Mutational analysis of a minibinder against a bacterial GAF domain-containing protein

Target, GAF domain-containing protein: MVAAAMTAAHYLAAALKAGMSRTAIETALAAVVRRSGMSEFWITDETGRIVFGSEPMDFVFPSDPDGDSQGAPFAALLQGTTDVVIQDPQPRELDGKVFQYVGVAGVDCPRIIQVGVADPG

Starting minibinder: MYLTDVMPYLDEEESRAYFRVLADVVKRRRGEGPEDAYSIRFEDLSVDELLDLLEAILRSIRERRRRQ

Modelled complex:
């Protein structure tokens, strides 16, 4: 999962440098995810707001990595204090389904590059 | 970013998929750039090569989960 997130981070940087539109980038990533059976991806801007995702999402990650929410630890990726966040499979806050999330820092600017897969248990 | 930076995050099956894609990149480039897959940086890959690599890793993860 982490290697996938790292590869996605570099793809995004290369695609933006090549002048690809947001729609083209999101379409390409969603197609790879769908063909490969990965459940979710979420990519933020430097403020922690999701700008690319596997589905429409109006969400901003917490800014304090020590906060109580499940998403809070990923804020460290925006601060440049860590390059990788790995969480164990756990019931997600949204709906209680067991998911595993990992995240990596962006390479073109500060970002959370998060990938998630459903864990059958 | 080099393969050695990614290796701590790859299991055996993911490593084989990762190496296969990078070996094909080396072959396609006819010796221009890094001599082997360990010398390739992500910054040296094209947009299409990065997508191929991403798909190979994700397929390896899916195949492992299907066997579990």
């Amino acid at each position: 999962m982490v290697a996938a997130a790292m590869t996605a981070a570099h793809y995004l940087a290369a695609a933006l440098k090549a002048g690809m539109s947001r729609t083209a980038i999101e379409t390409a990533l969603a197609a790879v995810v769908r063909r490969s059976g990965m459940s979710e991806f979420w990519i933020t801007d430097e403020t922690g707001r999701i700008v690319f995702g596997s589905e429409p999402m109006d969400f901003v990650f917490p800014s304090d990595p020590d906060g109580d929410s499940q998403g809070a630890p990923f804020a460290a990726l925006l601060q440049g204090t860590t390059d990788v966040v790995i969480q164990d499979p756990q019931p997600r806050e949204l709906d209680g389904k067991v998911f595993q999330y990992v995240g990596v820092a962006g390479v073109d600017c500060p970002r959370i590059i998060q990938v998630g897969v459903a864990d059958p248990g | 970013m080099y393969l050695t930076d990614v290796m701590p995050y790859l299991d055996e099956e993911e490593s084989r998929a990762y190496f296969r894609v990078l070996a094909d990149v080396v072959k396609r480039r006819r010796g221009e750039g890094p001599e082997d897959a360990y010398s390739i940086r992500f910054e040296d890959l094209s947009v299409d090569e990065l997508l191929d690599l991403l798909e190979a890793i994700l397929r390896s993860i899916r195949e492992r989960r299907r066997r579990q």

All structures and effects on binding described here are computational predictions, not measurements.

(1) V47Y+R59Y mutates the binder's third helix, where Val47 rests on target Tyr11, Ala14 and Ala15, and Arg59 grazes target Ser36. The variant ranks about level with the starting design, which remains the running best. Tyr47 reaches further, to target Ala18 and Met20, while Tyr59 stays peripheral. There appears to be room for a ring at position 47, without evident benefit.

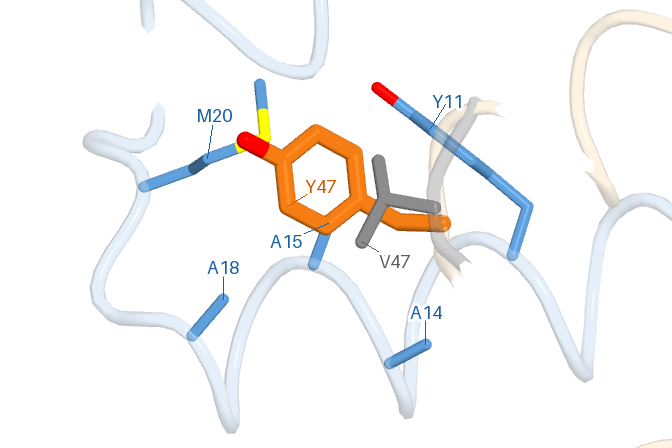
V47Y beside target Tyr11, Ala14, Ala15, Ala18 and Met20, with the old side chain gray, the new one orange and target residues blue. The close-ups each come from a single predicted structure, whose polar contacts are dashed; the text follows the consensus of the predictions, so the two can differ.

(2) F42Q+E43H+L54I replaces loop residues Phe42, against target Thr7 and His10, and Glu43, near that histidine, along with Leu54, against target Ala4, Thr7, Ala8 and Val32. Predicted binding is essentially unchanged. Gln42 makes little contact and His43 no steady one, while Ile54 trades target Ala4 for Tyr11. Keeping an aliphatic side chain at 54 may preserve the central packing.

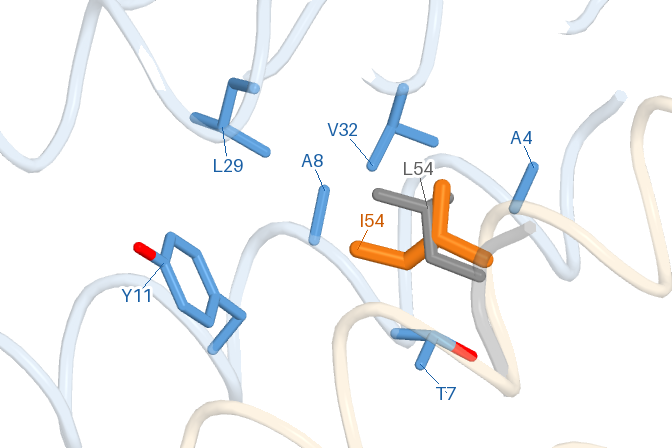
L54I with target Ala4, Thr7, Ala8, Tyr11, Leu29 and Val32.

(3) In E14Y+L53R+L58I, the outgoing Glu14 skims target Met1, Leu53 meets target Thr7, and Leu58 contacts target Ala4, Ser36 and Met38. This variant scores far below the running best. No reliable binding mode emerges, so its contacts are unknown. A charge at 53 or β-branching at 58 could disturb the helix face, but neither is tested alone.

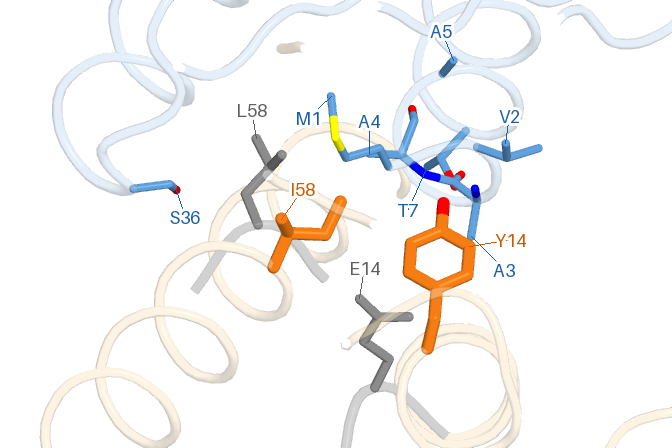
L58I and E14Y, overlaid on the earlier pose, near target Met1, Ala3, Ala4, Thr7 and Ser36.

(4) L58K+R59E exchanges Leu58, on target Ala4, Ser36 and Met38, and its peripheral neighbor Arg59. A weaker binder is expected. Lys58 retains those partners and adds target Val32, Glu59 only brushes target Arg35, and binder Ile61 leaves target Met1. The cost may come from placing an amine in largely nonpolar surroundings.

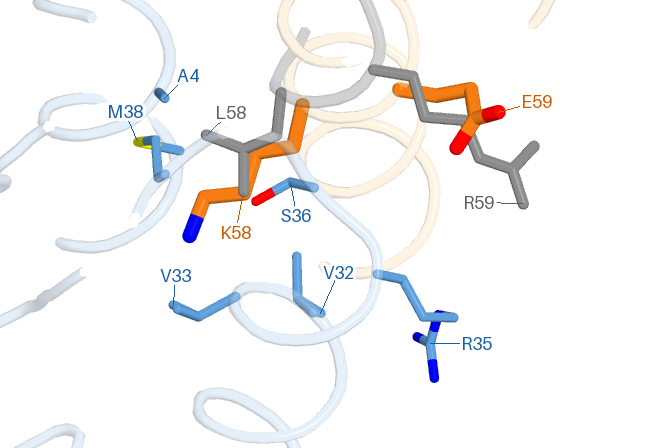
L58K and R59E with target Ala4, Val32, Arg35, Ser36 and Met38.

(5) E43L+I61R alters Glu43, at the edge of target His10, and Ile61, which lies against target Met1. It underperforms by a wide margin in silico. The complex cannot be modelled with confidence. Arginine is plausibly a poor substitute for a hydrophobic partner to methionine, although Leu43 may share responsibility.

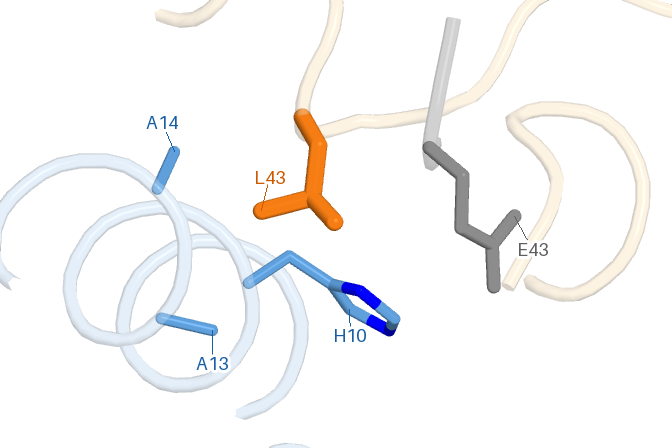
E43L near target His10, Ala13 and Ala14.

(6) Y9L+R65Q acts at both ends of the binder. Tyr9 covers target Val2 and Met6, while Arg65 contacts target Val117 and hydrogen-bonds to the backbone of Ala118. The ranking hardly moves. Leu9 keeps both partners, Gln65 nearly disengages, and binder Arg62 loses its hydrogen bond to the target Arg35 backbone. These outlying polar contacts therefore seem dispensable here.

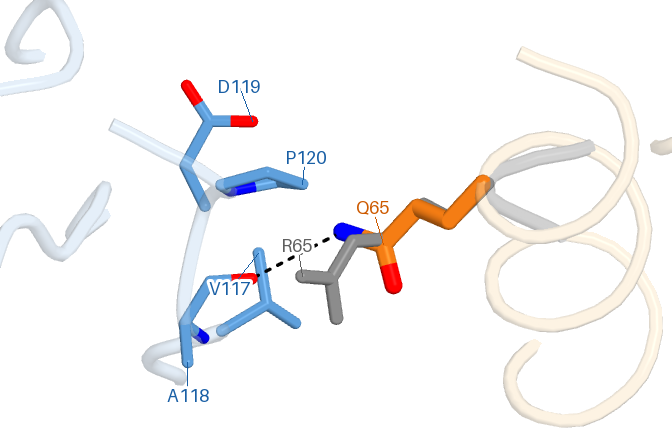
R65Q with target Val117, Ala118, Asp119 and Pro120.

(7) Y9A+L50E substitutes Tyr9, on target Val2 and Met6, and Leu50, on target His10 and Tyr11. The pair is predicted to destabilize the complex severely. No dependable pose is obtained. Alanine offers little surface for packing, and a carboxylate may sit poorly against the target's rings; either could account for the result.

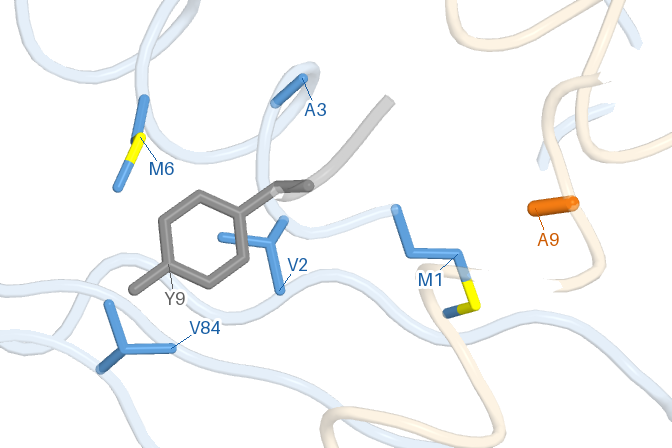
Y9A, overlaid on the earlier pose, near target Val2, Ala3, Met6 and Val84.

(8) F42L+L51F swaps side chains between Phe42, on target Thr7 and His10, and Leu51, on target Tyr11 and Val32. The variant scores above the starting design and becomes the running best. Leu42 retains only target His10, whereas Phe51 extends to target Ala28. Binder Tyr18 gains a hydrogen bond to target Thr7, and binder Glu43 closes on His10. Repacking around the loop or the larger ring at 51 could explain the gain.

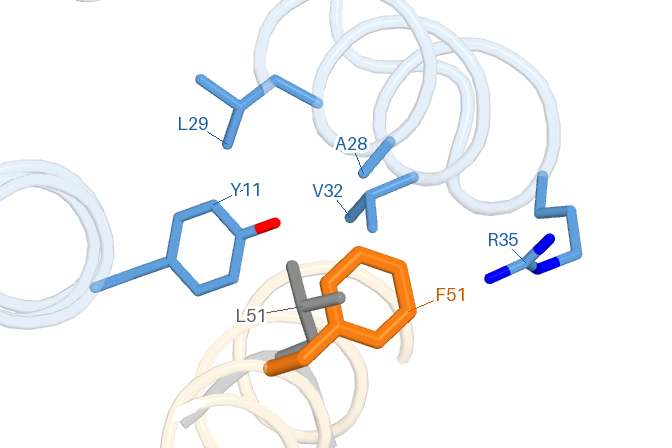
L51F with target Tyr11, Ala28, Leu29, Val32 and Arg35.

(9) V6A+F51L trims Val6, which touches target Ala3, and reverts Phe51, which spans target Tyr11, Ala28 and Val32. It performs comparably to the running best and is not retained. Ala6 has no stable partner, Leu51 gives up target Ala28, and binder Tyr18 loses its hydrogen bond. None of these contacts appears essential, suggesting that Leu42 may matter more than Phe51.

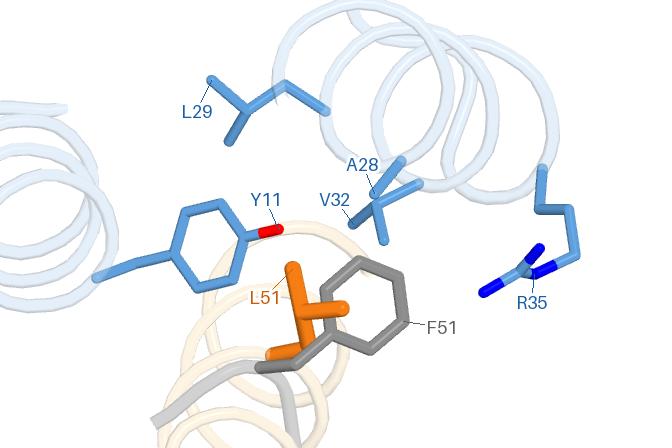
F51L with target Tyr11, Ala28, Leu29, Val32 and Arg35.

(10) Y9I+L53Y changes Tyr9, now on target Val2, Ala3 and Met6, and Leu53, now only grazing target Thr7. The variant ranks lower. Ile9 contacts target Val2 and Val84, and Tyr53 presses on Thr7, while binder Val6 and Leu10 both leave target Ala3. A shifted fit of the binder's first helix probably outweighs the contacts gained.

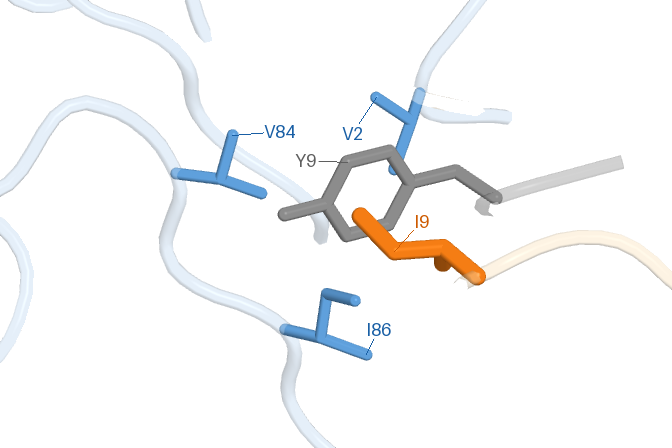
Y9I near target Val2, Val84 and Ile86, with the old binder overlaid on the new pose.

(11) V47L+R62K makes conservative changes to Val47, on target Tyr11, Ala14 and Ala15, and Arg62, which touches target Ser36 and hydrogen-bonds to the Arg35 backbone. It is expected to be a weaker binder. Leu47 adds target Met20, but Lys62 keeps only a faint contact with Arg35. Lysine's shorter reach may be responsible, although variant 6 tolerates losing the hydrogen bond itself.

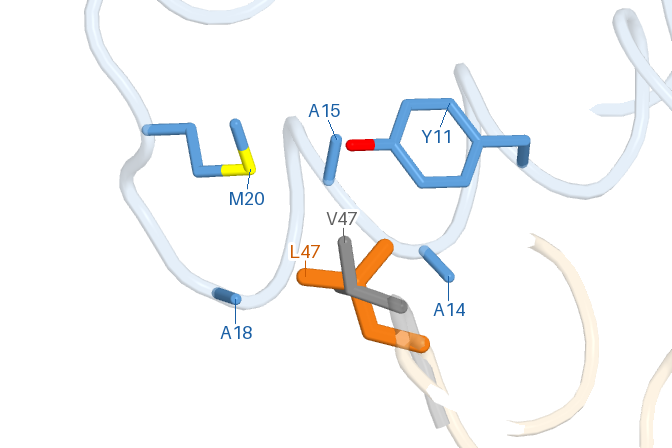
V47L with target Tyr11, Ala14, Ala15, Ala18 and Met20.

(12) E35Y+S39R+F51L combines mutations of binder loop residues Glu35 and Ser39, neither in steady contact, with reversion of Phe51, on target Tyr11, Ala28 and Val32. There is no appreciable change in silico. Tyr35 and Arg39 stay clear of the target, and Leu51 holds target Tyr11 and Val32. Leucine again seems sufficient.

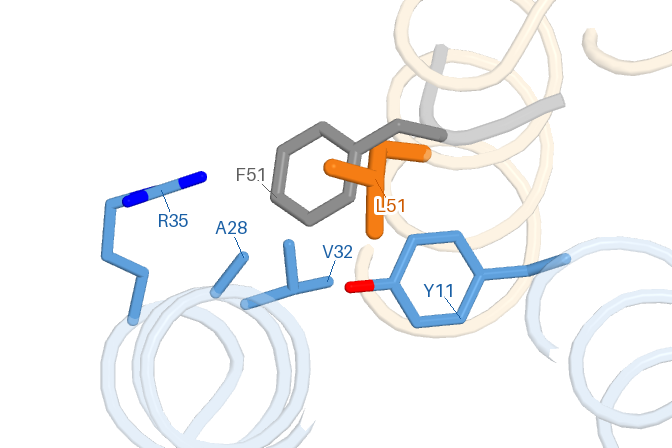
F51L with target Tyr11, Ala28, Val32 and Arg35.

(13) Y9L+Y18F+I57Y replaces Tyr9, on target Val2, Ala3 and Met6; Tyr18, hydrogen-bonded to target Thr7; and Ile57, on target Ala3 and Ala4. It ranks far lower than the running best. Leu9 keeps only target Met6, Phe18 detaches, and Tyr57 extends to target Thr7, which binder Leu54 no longer touches. Because Y9L and loss of the Tyr18 bond are each tolerated in earlier variants, crowding by Tyr57 is a reasonable but unproven explanation.

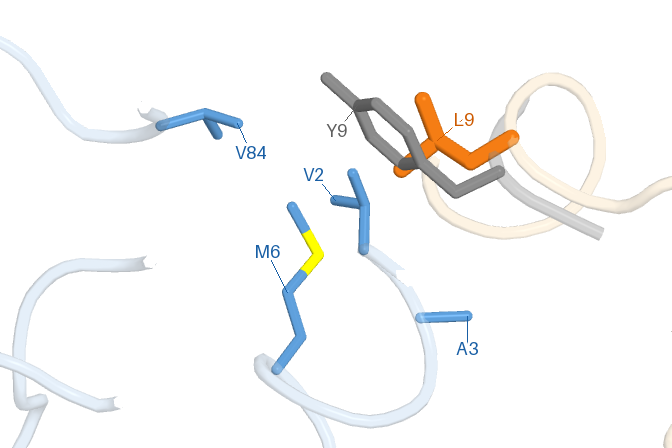
Y9L with target Val2, Ala3, Met6 and Val84.

(14) E43R+E55A removes two binder carboxylates: Glu43, hydrogen-bonded to target His10, and Glu55, salt-bridged to target Arg35. The mutations are predicted to destabilize the complex. Arg43 scarcely reaches His10, and Ala55 merely skims target Val32. Since variant 2 tolerates replacing Glu43, the lost salt bridge is the likelier cause, though the added positive charge may also count.

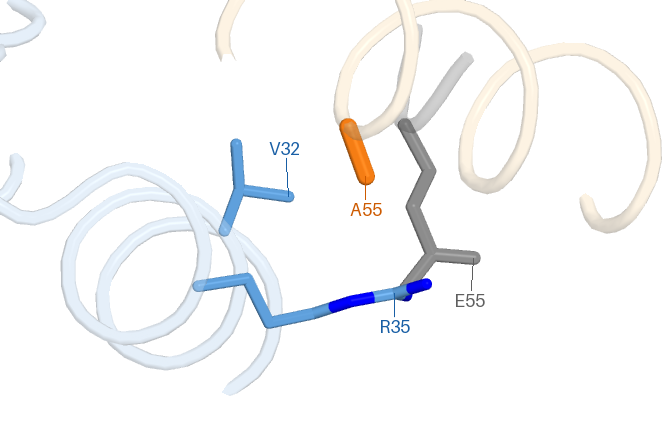
E55A with target Val32 and Arg35.

(15) L10M+L50R exchanges Leu10, on target Ala3, and Leu50, on target His10 and Tyr11. The variant outperforms the running best in silico and replaces it. Met10 keeps the Ala3 contact. Arg50 preserves both ring contacts, reaches target Ala14 and hydrogen-bonds to the His10 backbone. Arginine probably suits this site because its stalk can pack while its tip donates a hydrogen bond, which glutamate cannot do. A contribution from Met10 is not excluded.

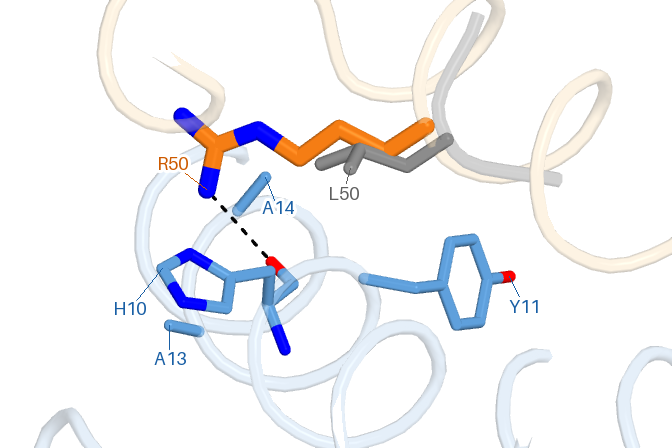
L50R with target His10, Tyr11, Ala13 and Ala14.

(16) E12P+D48E+F51L alters Glu12 and Asp48, both without steady target contacts, and reverts Phe51, on target Tyr11, Ala28 and Val32. A stronger binder is expected, and all three mutations enter the running best. Pro12 and Glu48 remain off the interface and Leu51 releases target Ala28, while binder Leu53 settles on target Thr7 and binder Arg59 on Ser36. These contacts do not readily explain the gain. Proline near the start of the second helix and glutamate within the third may favor the binder's own fold.

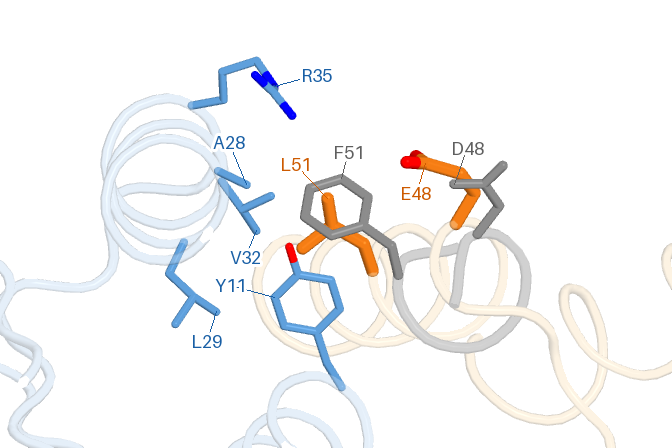
F51L and D48E near target Tyr11, Ala28, Leu29, Val32 and Arg35.

(17) L53R+I61Q+R62E substitutes Leu53, on target Thr7; Ile61, on target Met1; and Arg62, on target Ser36 and the Arg35 backbone. The variant scores far below the running best. Its placement on the target is too uncertain to assign contacts. Hydrophobic side chains become polar and a hydrogen-bond donor becomes an acceptor, so several losses may compound.

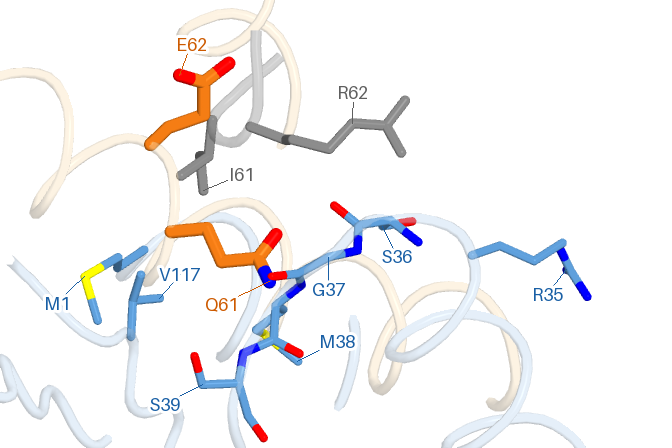
R62E and I61Q, overlaid on the earlier pose, near target Met1, Arg35, Ser36, Gly37 and Met38.

(18) L51Y+L58M+I61V changes Leu51, on target Tyr11 and Val32; Leu58, on target Ala4, Ser36 and Met38; and Ile61, on target Met1. It underperforms in silico. Tyr51 adds a hydrogen bond to the target Ala28 backbone, Met58 adds target Val32, and Val61 moves from target Met1 to Met38. The new contacts evidently do not compensate, perhaps because valine is too short to reach Met1.

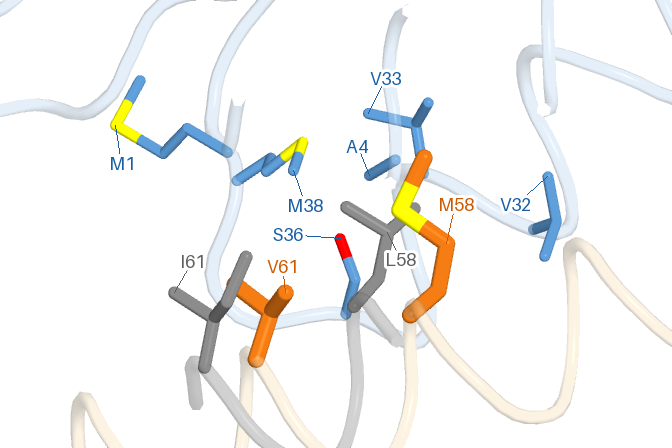
L58M and I61V with target Met1, Ala4, Val32, Ser36 and Met38.

(19) L51I+L53Y replaces Leu51, on target Tyr11 and Val32, and Leu53, on target Thr7. A much weaker binder is predicted. No credible arrangement of the complex is found. Tyr53 also appears in the lower-ranking variant 10, so its bulk is suspect, and β-branching at 51 may add to the problem.

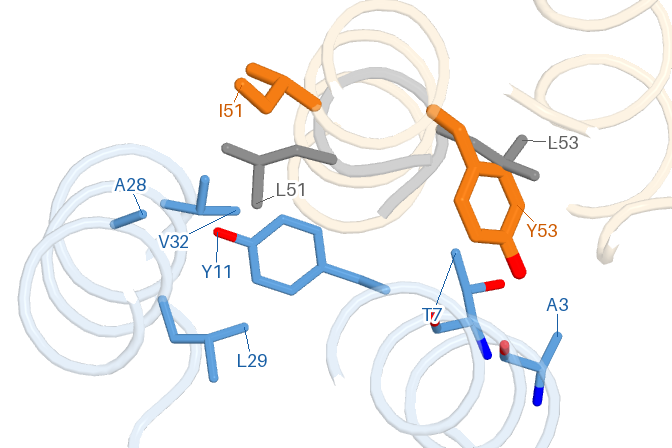
L51I and L53Y, overlaid on the earlier pose, near target Thr7, Tyr11, Ala28 and Val32.

The best design overall is variant 16, which carries L10M+E12P+F42L+D48E+L50R relative to the start. It ranks far higher than the starting design and has a confidently predicted interface.

Final minibinder: MYLTDVMPYMDPEESRAYFRVLADVVKRRRGEGPEDAYSIRLEDLSVEERLDLLEAILRSIRERRRRQ

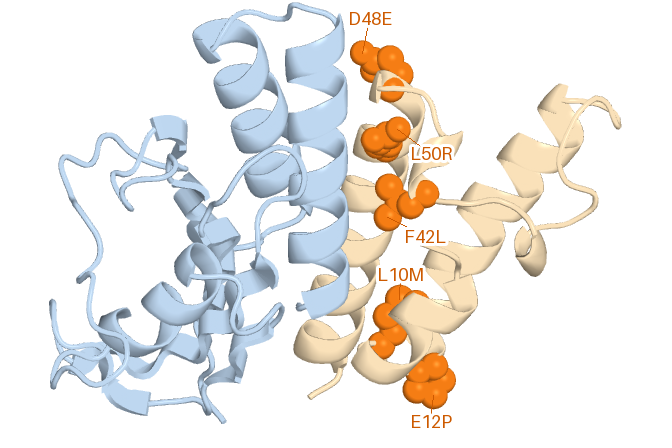
The final complex, with the target pale blue, the binder pale orange and side chains that differ from the start as orange spheres.

For this target, the predictions favor a binder helix with a mostly aliphatic face laid across target Ala3, Ala4, Thr7, Ala8, Tyr11 and Val32. Binder Val47, Leu51, Leu53, Leu54, Ile57, Leu58 and Ile61 form that face. Tyrosine is accommodated at 47, phenylalanine at 51 and isoleucine at 54, none with a clear advantage. Around it, the preferred binder residues are Arg50 against target His10 and Tyr11, Glu55 opposite target Arg35, Arg62 beside target Ser36, Leu42 on His10, and a sizeable side chain such as Tyr9 over target Val2 and Met6. Pro12 and Glu48 accompany a gain without touching the target, whereas the hydrogen bonds from binder Tyr18 and Arg65 seem optional.

The predictions disfavor variants with charged or polar residues at binder positions 53, 58 or 61, tyrosine at 53 or 57, glutamate at 50, or alanine at 9 or 55. Even conservative replacements at 58, 61 and 62 occur only in lower-ranking variants. Because every variant combines mutations, these preferences are inferences, but additional contacts alone often fail to improve predicted binding.